The target was [ribosomal protein bS18]-alanine N-acetyltransferase from a Clostridiaceae bacterium.

Target sequence: MQIVPMQKKHLKNVMAIEKESFGIDSWSLQFFQSELKSKLSHYICVIDKDNKIAGYAGCRMLFEDAEIVNICVAPPYRKLGIGKMMMRYFIDMWIDRKIQRAYLEVRVGNNVAINLYKKFGFETISTRKGYYKDGEDAYVMLLDINKL

Starting minibinder sequence: NEKEDQEKLSELLAVAFELLMKLKEMEESGSGSSEEISALAQEIYAVLKEAAKFDNSEADFMLSRFERRFMN

Predicted complex (target, then binder):
């Protein structure tokens, strides 16, 4: 497994995974294309030895703050530590770039993701009511990198 | 209309980013008077508030981080 920058050549396969994983909540191709052009954003893919995409993720960074904006593990690659691998990559990058705080939103019912984030030191700091299109609440979670 | 909105948003974000880099350079080098820094911050804030009207998550992120750093 290898982490590489997300590029235009990955987007066909990223879109297939996105649609399968999120359905009506999927990001559009145009939104991914826009994110790849953003100067604040950093997007990665995890590829296997056959160049198949096992997962992808993105964050934004400005000043001393970061946010995770997307994280997805392709269904055939779940339970192989791909999500942990991407989180470790971001945390190492944030430390290197002197980021002090990282934020994310997560569905209150997504216990798998919440447990992963807690394992890395994220803590719930608030709840955003009705945040998702279907009315589900989001937890806002914070990682204080200075306390790692 | 949506194309016009996307183009306007893209222009606002590009302007905001350029101004943010200028402000960051002034802070890091110690150049610029407090009046120059304040004027630049107000210009950035105005641009970010316009960008935030487009319900865009990147614009919201920039605005919130800017407010935390430079406003109040």
């Amino acid at each position: 497994m290898q982490i590489v920058p997300m590029q235009k050549k990955h987007l066909k396969n990223v879109m297939a995974i996105e649609k399968e994983s999120f359905g009506i909540d999927s990001w559009s191709l145009q939104f991914f294309q826009s994110e790849l052009k953003s100067k604040l954003s950093h997007y990665i893919c995890v590829i296997d030895k056959d160049n198949k995409i096992a997962g992808y993720a993105g964050c934004r960074m400005l000043f001393e703050d970061a946010e995770i904006v997307n994280i997805c593990v392709a269904p055939p690659y779940r339970k192989l530590g791909i999500g942990k691998m991407m989180m470790r990559y971001f945390i190492d990058m944030w430390i290197d770039r002197k980021i002090q705080r990282a934020y994310l939103e997560v569905r209150v019912g997504n216990n798998v993701a919440i447990n992963l984030y807690k394992k890395f030191g994220f803590e719930t700091i608030s709840t955003r009511k009705g945040y998702y299109k279907d009315g589900e609440d989001a937890y806002v979670m914070l990682l204080d990198i200075n306390k790692l | 209309n949506e194309k016009e909105d996307q183009e306007k948003l893209s222009e606002l974000l590009a302007v905001a980013f350029e101004l943010l880099m200028k402000l960051k350079e002034m802070e890091e080098s110690g150049s610029g008077s407090s009046e120059e820094i304040s004027a630049l911050a107000q210009e950035i804030y105005a641009v970010l508030k316009e960008a935030a009207k487009f319900d865009n998550s990147e614009a919201d992120f920039m605005l919130s981080r800017f407010e935390r750093r430079f406003m109040n």

All structures and outcomes described here were predicted by computer and have not been tested experimentally.

The first variant combined Phe17Leu in the binder's first helix with Arg69Leu in its third. Predicted binding fell relative to the starting design, which remained the reference. Leu17 lay against the target's Lys39 and Leu40, as the phenylalanine had, and Leu69 kept the arginine's contact with target Phe63. These contacts did not explain the decline, and neither change could be blamed individually.

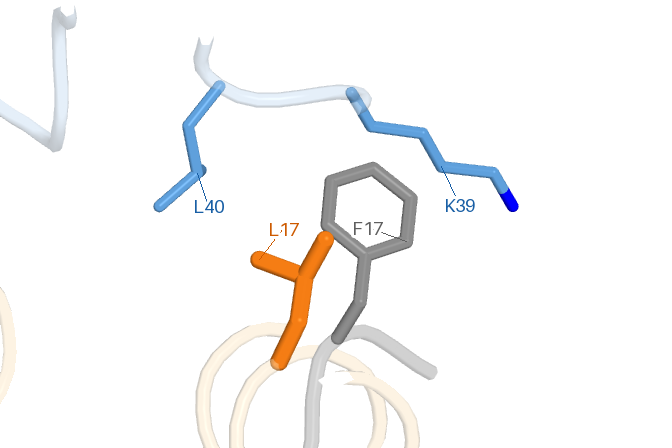
Phe17Leu beside target Lys39 and Leu40, with the old side chain in gray, the new one in orange and target residues in blue. Dashes in these pictures mark polar contacts in a single prediction; only those that persist from model to model count as bonds in the text.

With Arg69Lys alone, the binder was predicted to hold the target more tightly, and this variant became the reference. The lysine still rested against target Phe63 but also formed a salt bridge with neighboring Glu64. Both side chains are positive, so the gain probably came from where lysine placed its charge.

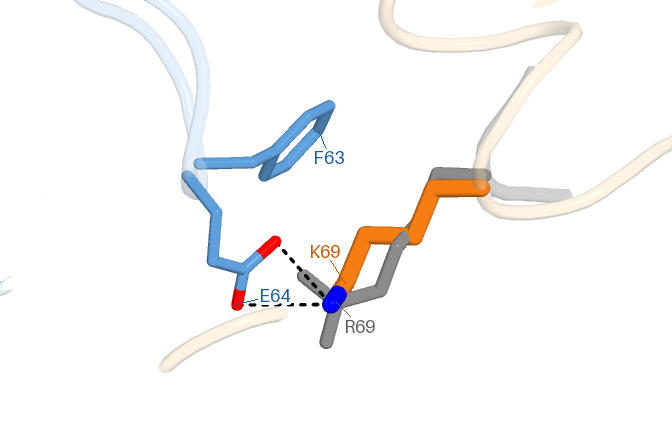
Arg69Lys with target Phe63 and Glu64.

The joint effect of Phe17Glu, Glu58Leu and Asp60Lys on computed binding was positive, and all three were carried forward. Glu17 kept the contact with target Leu40 and added hydrogen bonds to Ser38 and the backbone of Lys39, which a phenyl ring cannot make. In the third helix, Glu58 had bonded to Ser38 and touched Leu40 and Arg60, but it lay close to the target's negative Glu35. Leu58 touched only Arg60 and removed that clash of charges. The binder's position 60 had no lasting contact in either form. Better placement of negative charge was a plausible explanation, although the contributions could not be separated.

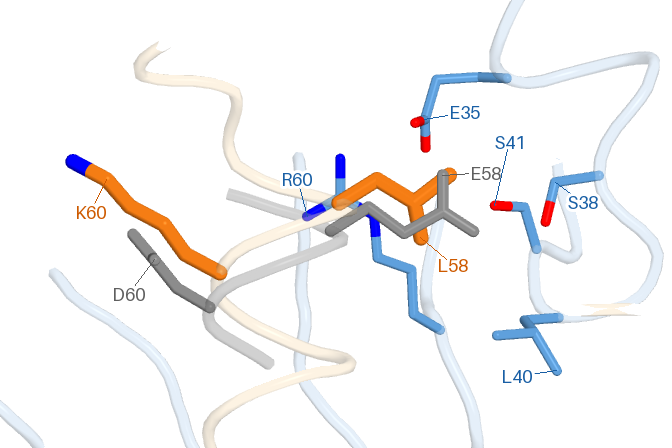
Glu58Leu and Asp60Lys with target Glu35, Ser38, Leu40, Ser41 and Arg60.

Tested in silico, Leu58Ile with Met62Tyr looked like a large step down, and the reference was kept. The binder shifted on the target. Ile58 reached Trp27, Phe31 and Val69 as well as Arg60, while Tyr62 added Arg60 to the methionine's contacts with Leu40 and Leu62. However, the binder's Ser57 lost its hydrogen bonds to Arg60, and its Leu20 left Phe63. The new contacts apparently did not make up for those displaced.

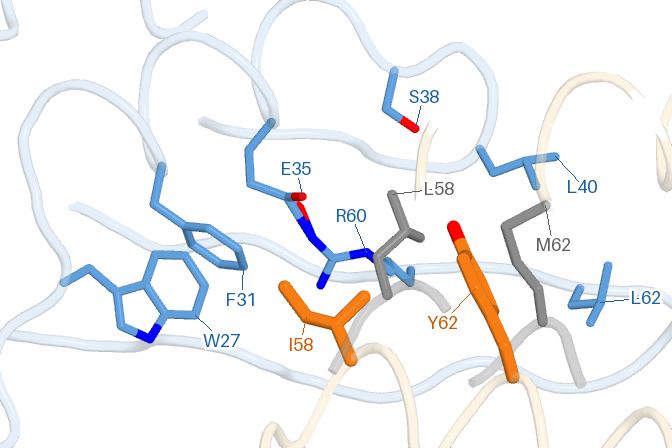
Leu58Ile and Met62Tyr with target Trp27, Phe31, Glu35, Ser38, Leu40, Arg60 and Leu62.

According to the model, binding dropped sharply after Leu20Trp and Phe66Leu, and the pair was discarded. In the reference, Leu20 of the first helix lay against target Leu62 and Phe63, and Phe66 of the third also touched Phe63. The variant could not be placed reliably on the target. A bulky indole may have crowded this hydrophobic patch, or the smaller leucine may have left it poorly covered.

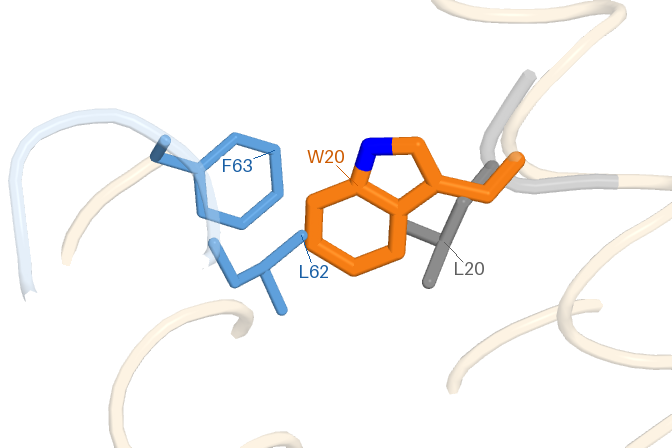
Leu20Trp near target Leu62 and Phe63, with the variant laid onto the reference pose.

A binder carrying Ser57Gly and Leu58Trp was predicted to bind much more loosely and was set aside. Ser57, in the third helix, had hydrogen bonded to target Arg60 through both side chain and backbone, whereas the glycine made no persistent contact. Trp58 touched Leu40 as well as Arg60, but the binder's Phe61 lost its hold on Arg60, Met61 and Leu62. Either the missing hydroxyl or the added bulk could have unseated this part of the helix.

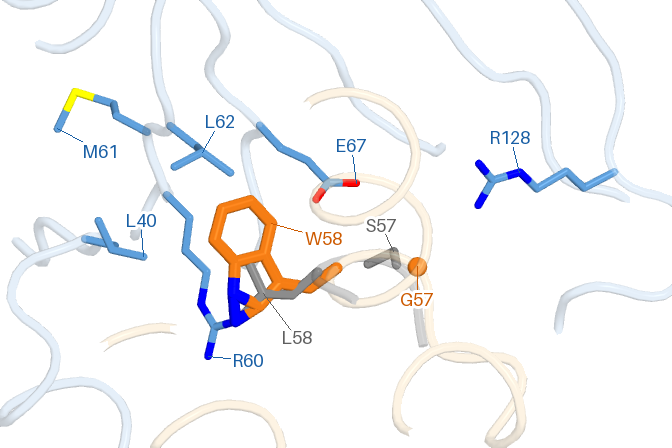
Leu58Trp and Ser57Gly with target Leu40, Arg60, Met61, Leu62, Glu67 and Arg128, with the old binder laid onto the new pose.

The effect of Phe61Ile on predicted binding was strongly negative, so phenylalanine stayed. Its ring had stretched from the third helix across the target's strand residues Arg60, Met61, Leu62 and Glu67. With isoleucine, the model found no dependable binding arrangement. Since both residues are hydrophobic, the site probably needed the reach and flat face of the ring.

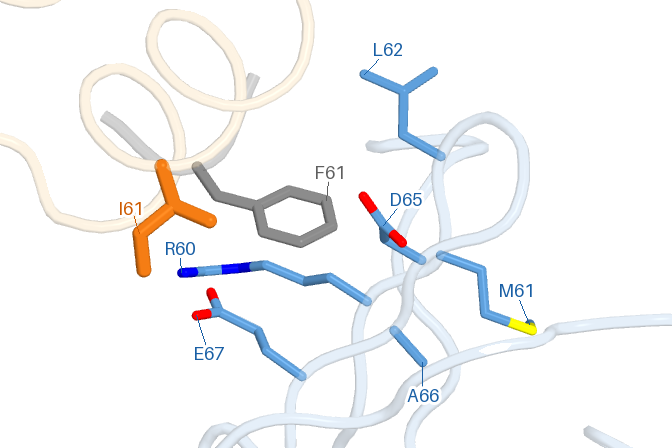
Phe61Ile near target Arg60, Met61, Leu62, Asp65, Ala66 and Glu67, with the variant laid onto the reference pose.

In the calculations, Gln42Asn made no appreciable difference and was not adopted. The change shortened an amide side chain in the binder's second helix, where neither residue kept in touch with the target.

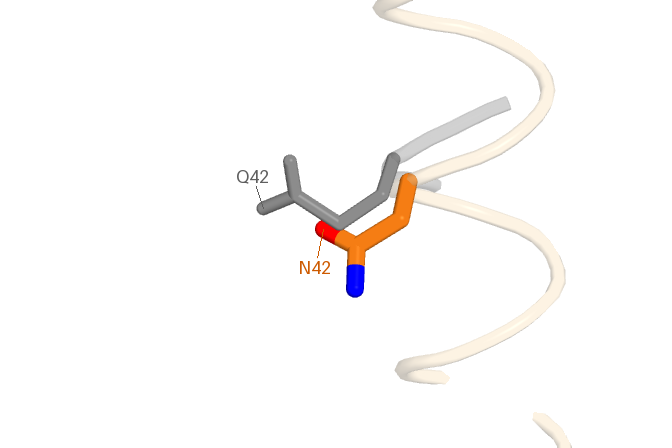
Gln42Asn, with no target residue close enough to be drawn.

Modelled binding weakened after Glu17Asn, and the glutamate was retained. The binder adopted a different pose, in which Asn17 touched target Leu40 and Leu62 and hydrogen bonded to the backbone of Phe63. The bonds to Ser38 and the Lys39 backbone were gone. This suggested that polarity alone was insufficient, and that glutamate's length or charge helped hold the first helix against that loop.

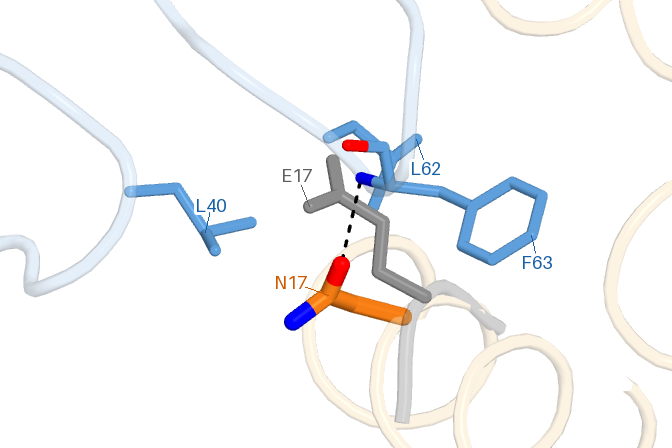
Glu17Asn with target Leu40, Leu62 and Phe63, with the old binder laid onto the new pose.

With Leu20Ile and Leu58Phe, the binder was expected to grip less tightly, and the reference stood. Ile20 kept the contact with target Leu62 but lost Phe63. Phe58 spread beyond Arg60 to Glu35, Ser38 and Leu40, and the binder's Arg68 gained a hydrogen bond to target Tyr103. The cost may have come from poorer coverage of Phe63 or from pressing a large nonpolar ring against polar groups.

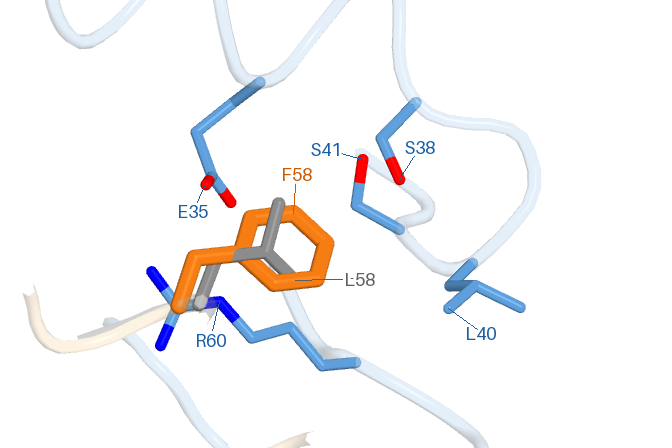
Leu58Phe with target Glu35, Ser38, Leu40, Ser41 and Arg60.

Together, Glu27Leu and Arg65Val had a favorable effect on computed binding and gave a new reference. Position 27, in the first helix, stayed clear of the target. In the third helix, Val65 preserved the arginine's contacts with target Leu62 and Asp65 but gave up the salt bridge to the latter. Elsewhere, the binder's Phe61 picked up Ala66, its Phe66 left Phe63, and its Arg68 no longer sat near the target's like-charged Arg101. A compact side chain may have let its neighbors settle better, although Leu27 could also have contributed.

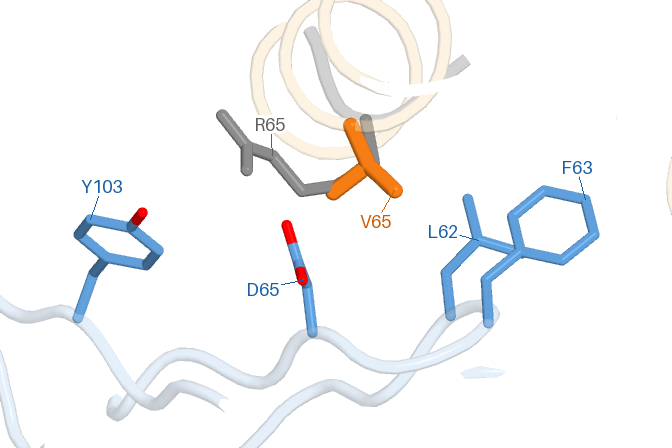
Arg65Val with target Leu62, Phe63, Asp65 and Tyr103.

Examined computationally, Phe61His with Phe70Ile appeared far poorer and was not kept. No trustworthy complex was obtained. The variant had lost both the phenyl ring spanning the target's strands and the one resting on target Phe63. Histidine is flat but smaller and more polar than phenylalanine, so the result agreed with a need for a large hydrophobic ring at 61, though the change at 70 may have shared responsibility.

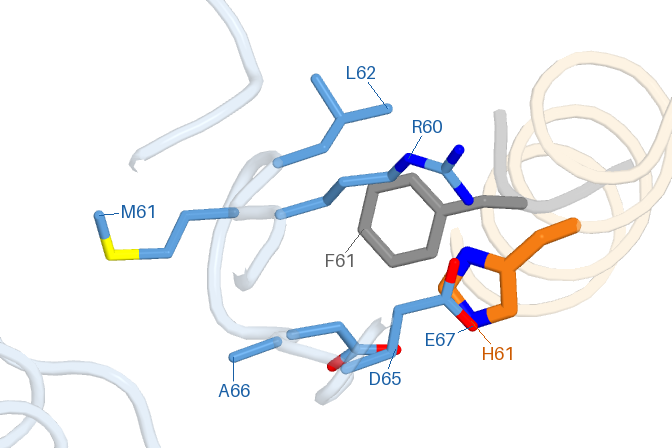
Phe61His near target Arg60, Met61, Leu62, Asp65, Ala66 and Glu67, with the variant laid onto the reference pose.

The model put binding at about the same level after Leu48Ile and Arg68Lys, and the reference was unchanged. Position 48, in the second helix, lay outside the interface. Lys68, in the third, kept the salt bridge to target Asp65 and hydrogen bonded to Tyr103, which the arginine had simply leaned against, but it also approached the positive Arg101. The binder's Leu58 gained Leu40 while its Met62 lost Leu62. These gains and losses may have cancelled.

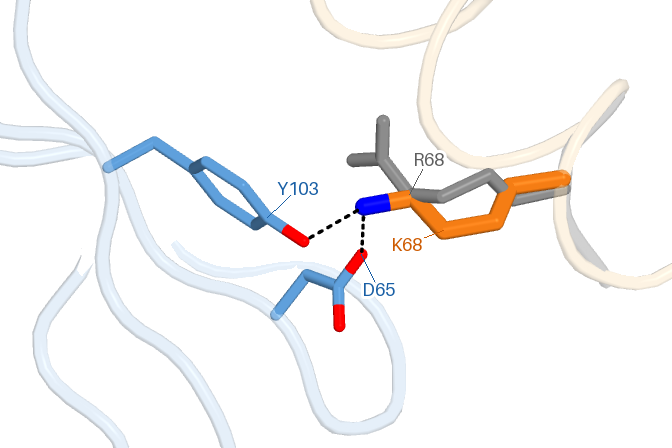
Arg68Lys with target Asp65 and Tyr103.

When Gln42Asn was tried on the current reference, the binder was again predicted to bind about as well as before, and glutamine stayed. As earlier, neither amide engaged the target.

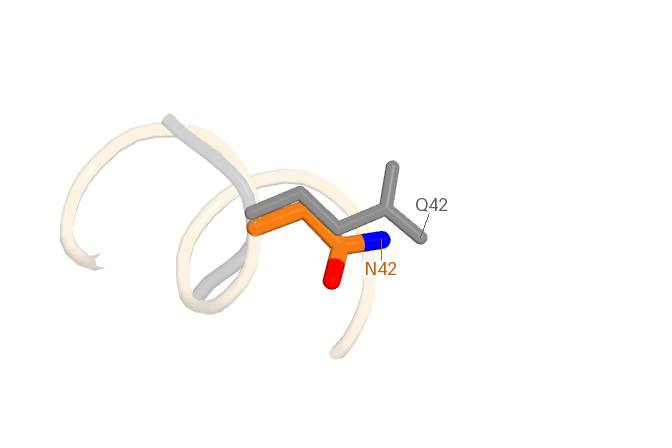
Gln42Asn in the binder's second helix, with no target residue near enough to show.

The effect of Asn56Asp on predicted binding was neutral, and it was not carried forward. It added a negative charge to the binder loop just before the third helix, where neither side chain had a stable partner on the target.

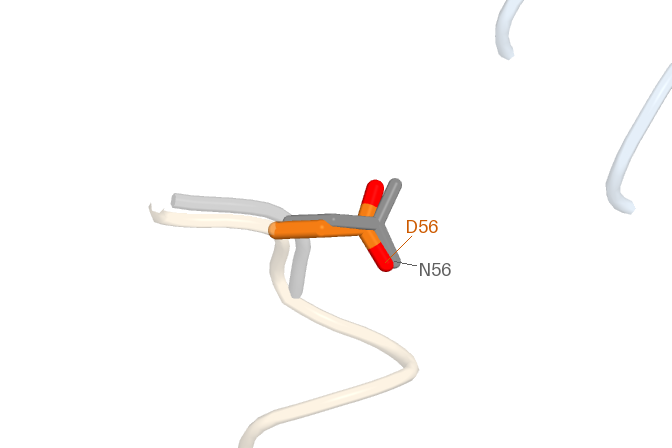
Asn56Asp, with no target residue within drawing range.

Checked on its own in silico, Leu48Ile looked equivalent to the reference and was left out. Neither isomer reached the target. The binder's Leu58 again gained a contact with target Leu40, with no evident benefit.

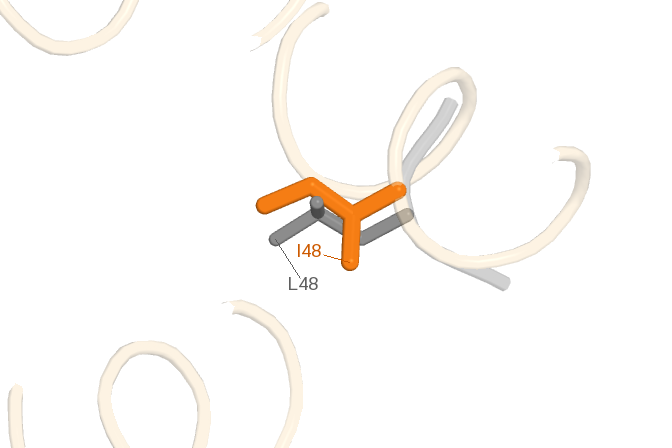
Leu48Ile, with no target residue close enough to appear.

By the model's estimate, binding declined after Leu58Val, so leucine remained. Valine still touched target Arg60, but the backbone hydrogen bond from the binder's Ser57 to that arginine disappeared. Valine is shorter, branches close to the backbone and favors helices less than leucine does, so it may have disturbed the seating of its neighbor.

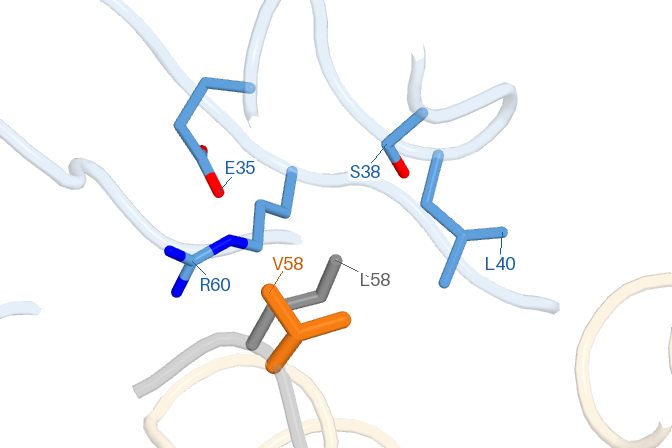
Leu58Val with target Glu35, Ser38, Leu40 and Arg60.

With Ile44Thr and Lys49Val, the binder was predicted to bind more tightly, and both changes were retained. Both lay in the second helix and had no sustained contact with the target before or after. The interface therefore offered no explanation, and any effect through the binder's own fold remained conjecture.

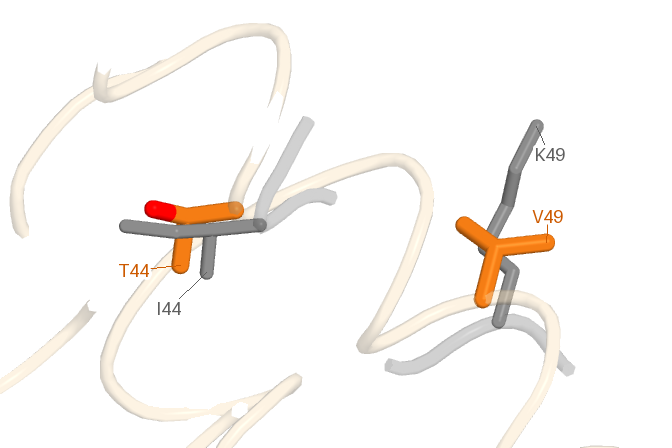
Ile44Thr and Lys49Val, with no target residue close enough to be drawn.

That variant was the best overall, with a confidently modelled interface and far better predicted binding than the starting design. It carried Phe17Glu, Glu27Leu, Ile44Thr, Lys49Val, Glu58Leu, Asp60Lys, Arg65Val and Arg69Lys.

Final sequence: NEKEDQEKLSELLAVAEELLMKLKEMLESGSGSSEEISALAQETYAVLVEAAKFDNSLAKFMLSVFERKFMN

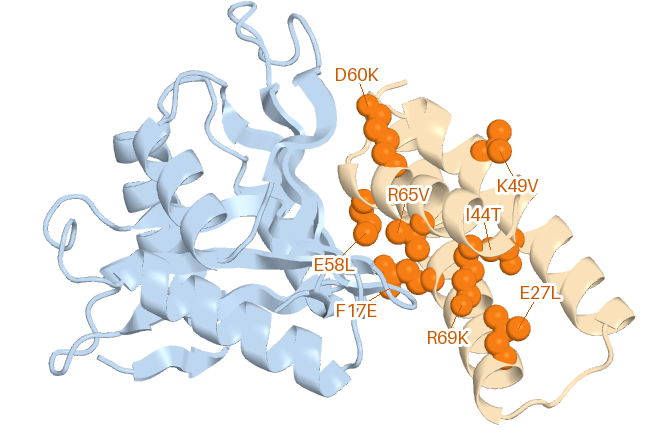
The whole final complex, with the target in pale blue, the binder in pale orange and side chains that differ from the start as orange spheres.

For this target, the predictions favored a hydrophobic center, supplied by the binder's first and third helices, with polar contacts around it. The clearest preference was for phenylalanine at binder position 61, lying across the target's strands. The best design covered target Leu40, Leu62 and Phe63 with Leu20, Met21, Met62, Val65 and Phe70, although none of these was tested alone. Beside target Arg60, the predictions favored a hydrogen-bonding serine at binder position 57 followed by leucine at 58. At the edges, they favored glutamate at 17 for the target's Ser38 and Lys39, and lysine at 69 for its Phe63 and Glu64. Either arginine or lysine at 68 could pair with target Asp65.

The predictions argued against a smaller side chain at binder position 61, asparagine at 17 and valine at 58. With less certainty, because other changes accompanied them, they also disfavored glutamate, isoleucine or aromatic residues at 58 and extra bulk at 20 or 62. Additional contacts brought no predicted benefit when they came at the expense of the binder's hold on target Arg60 or Phe63.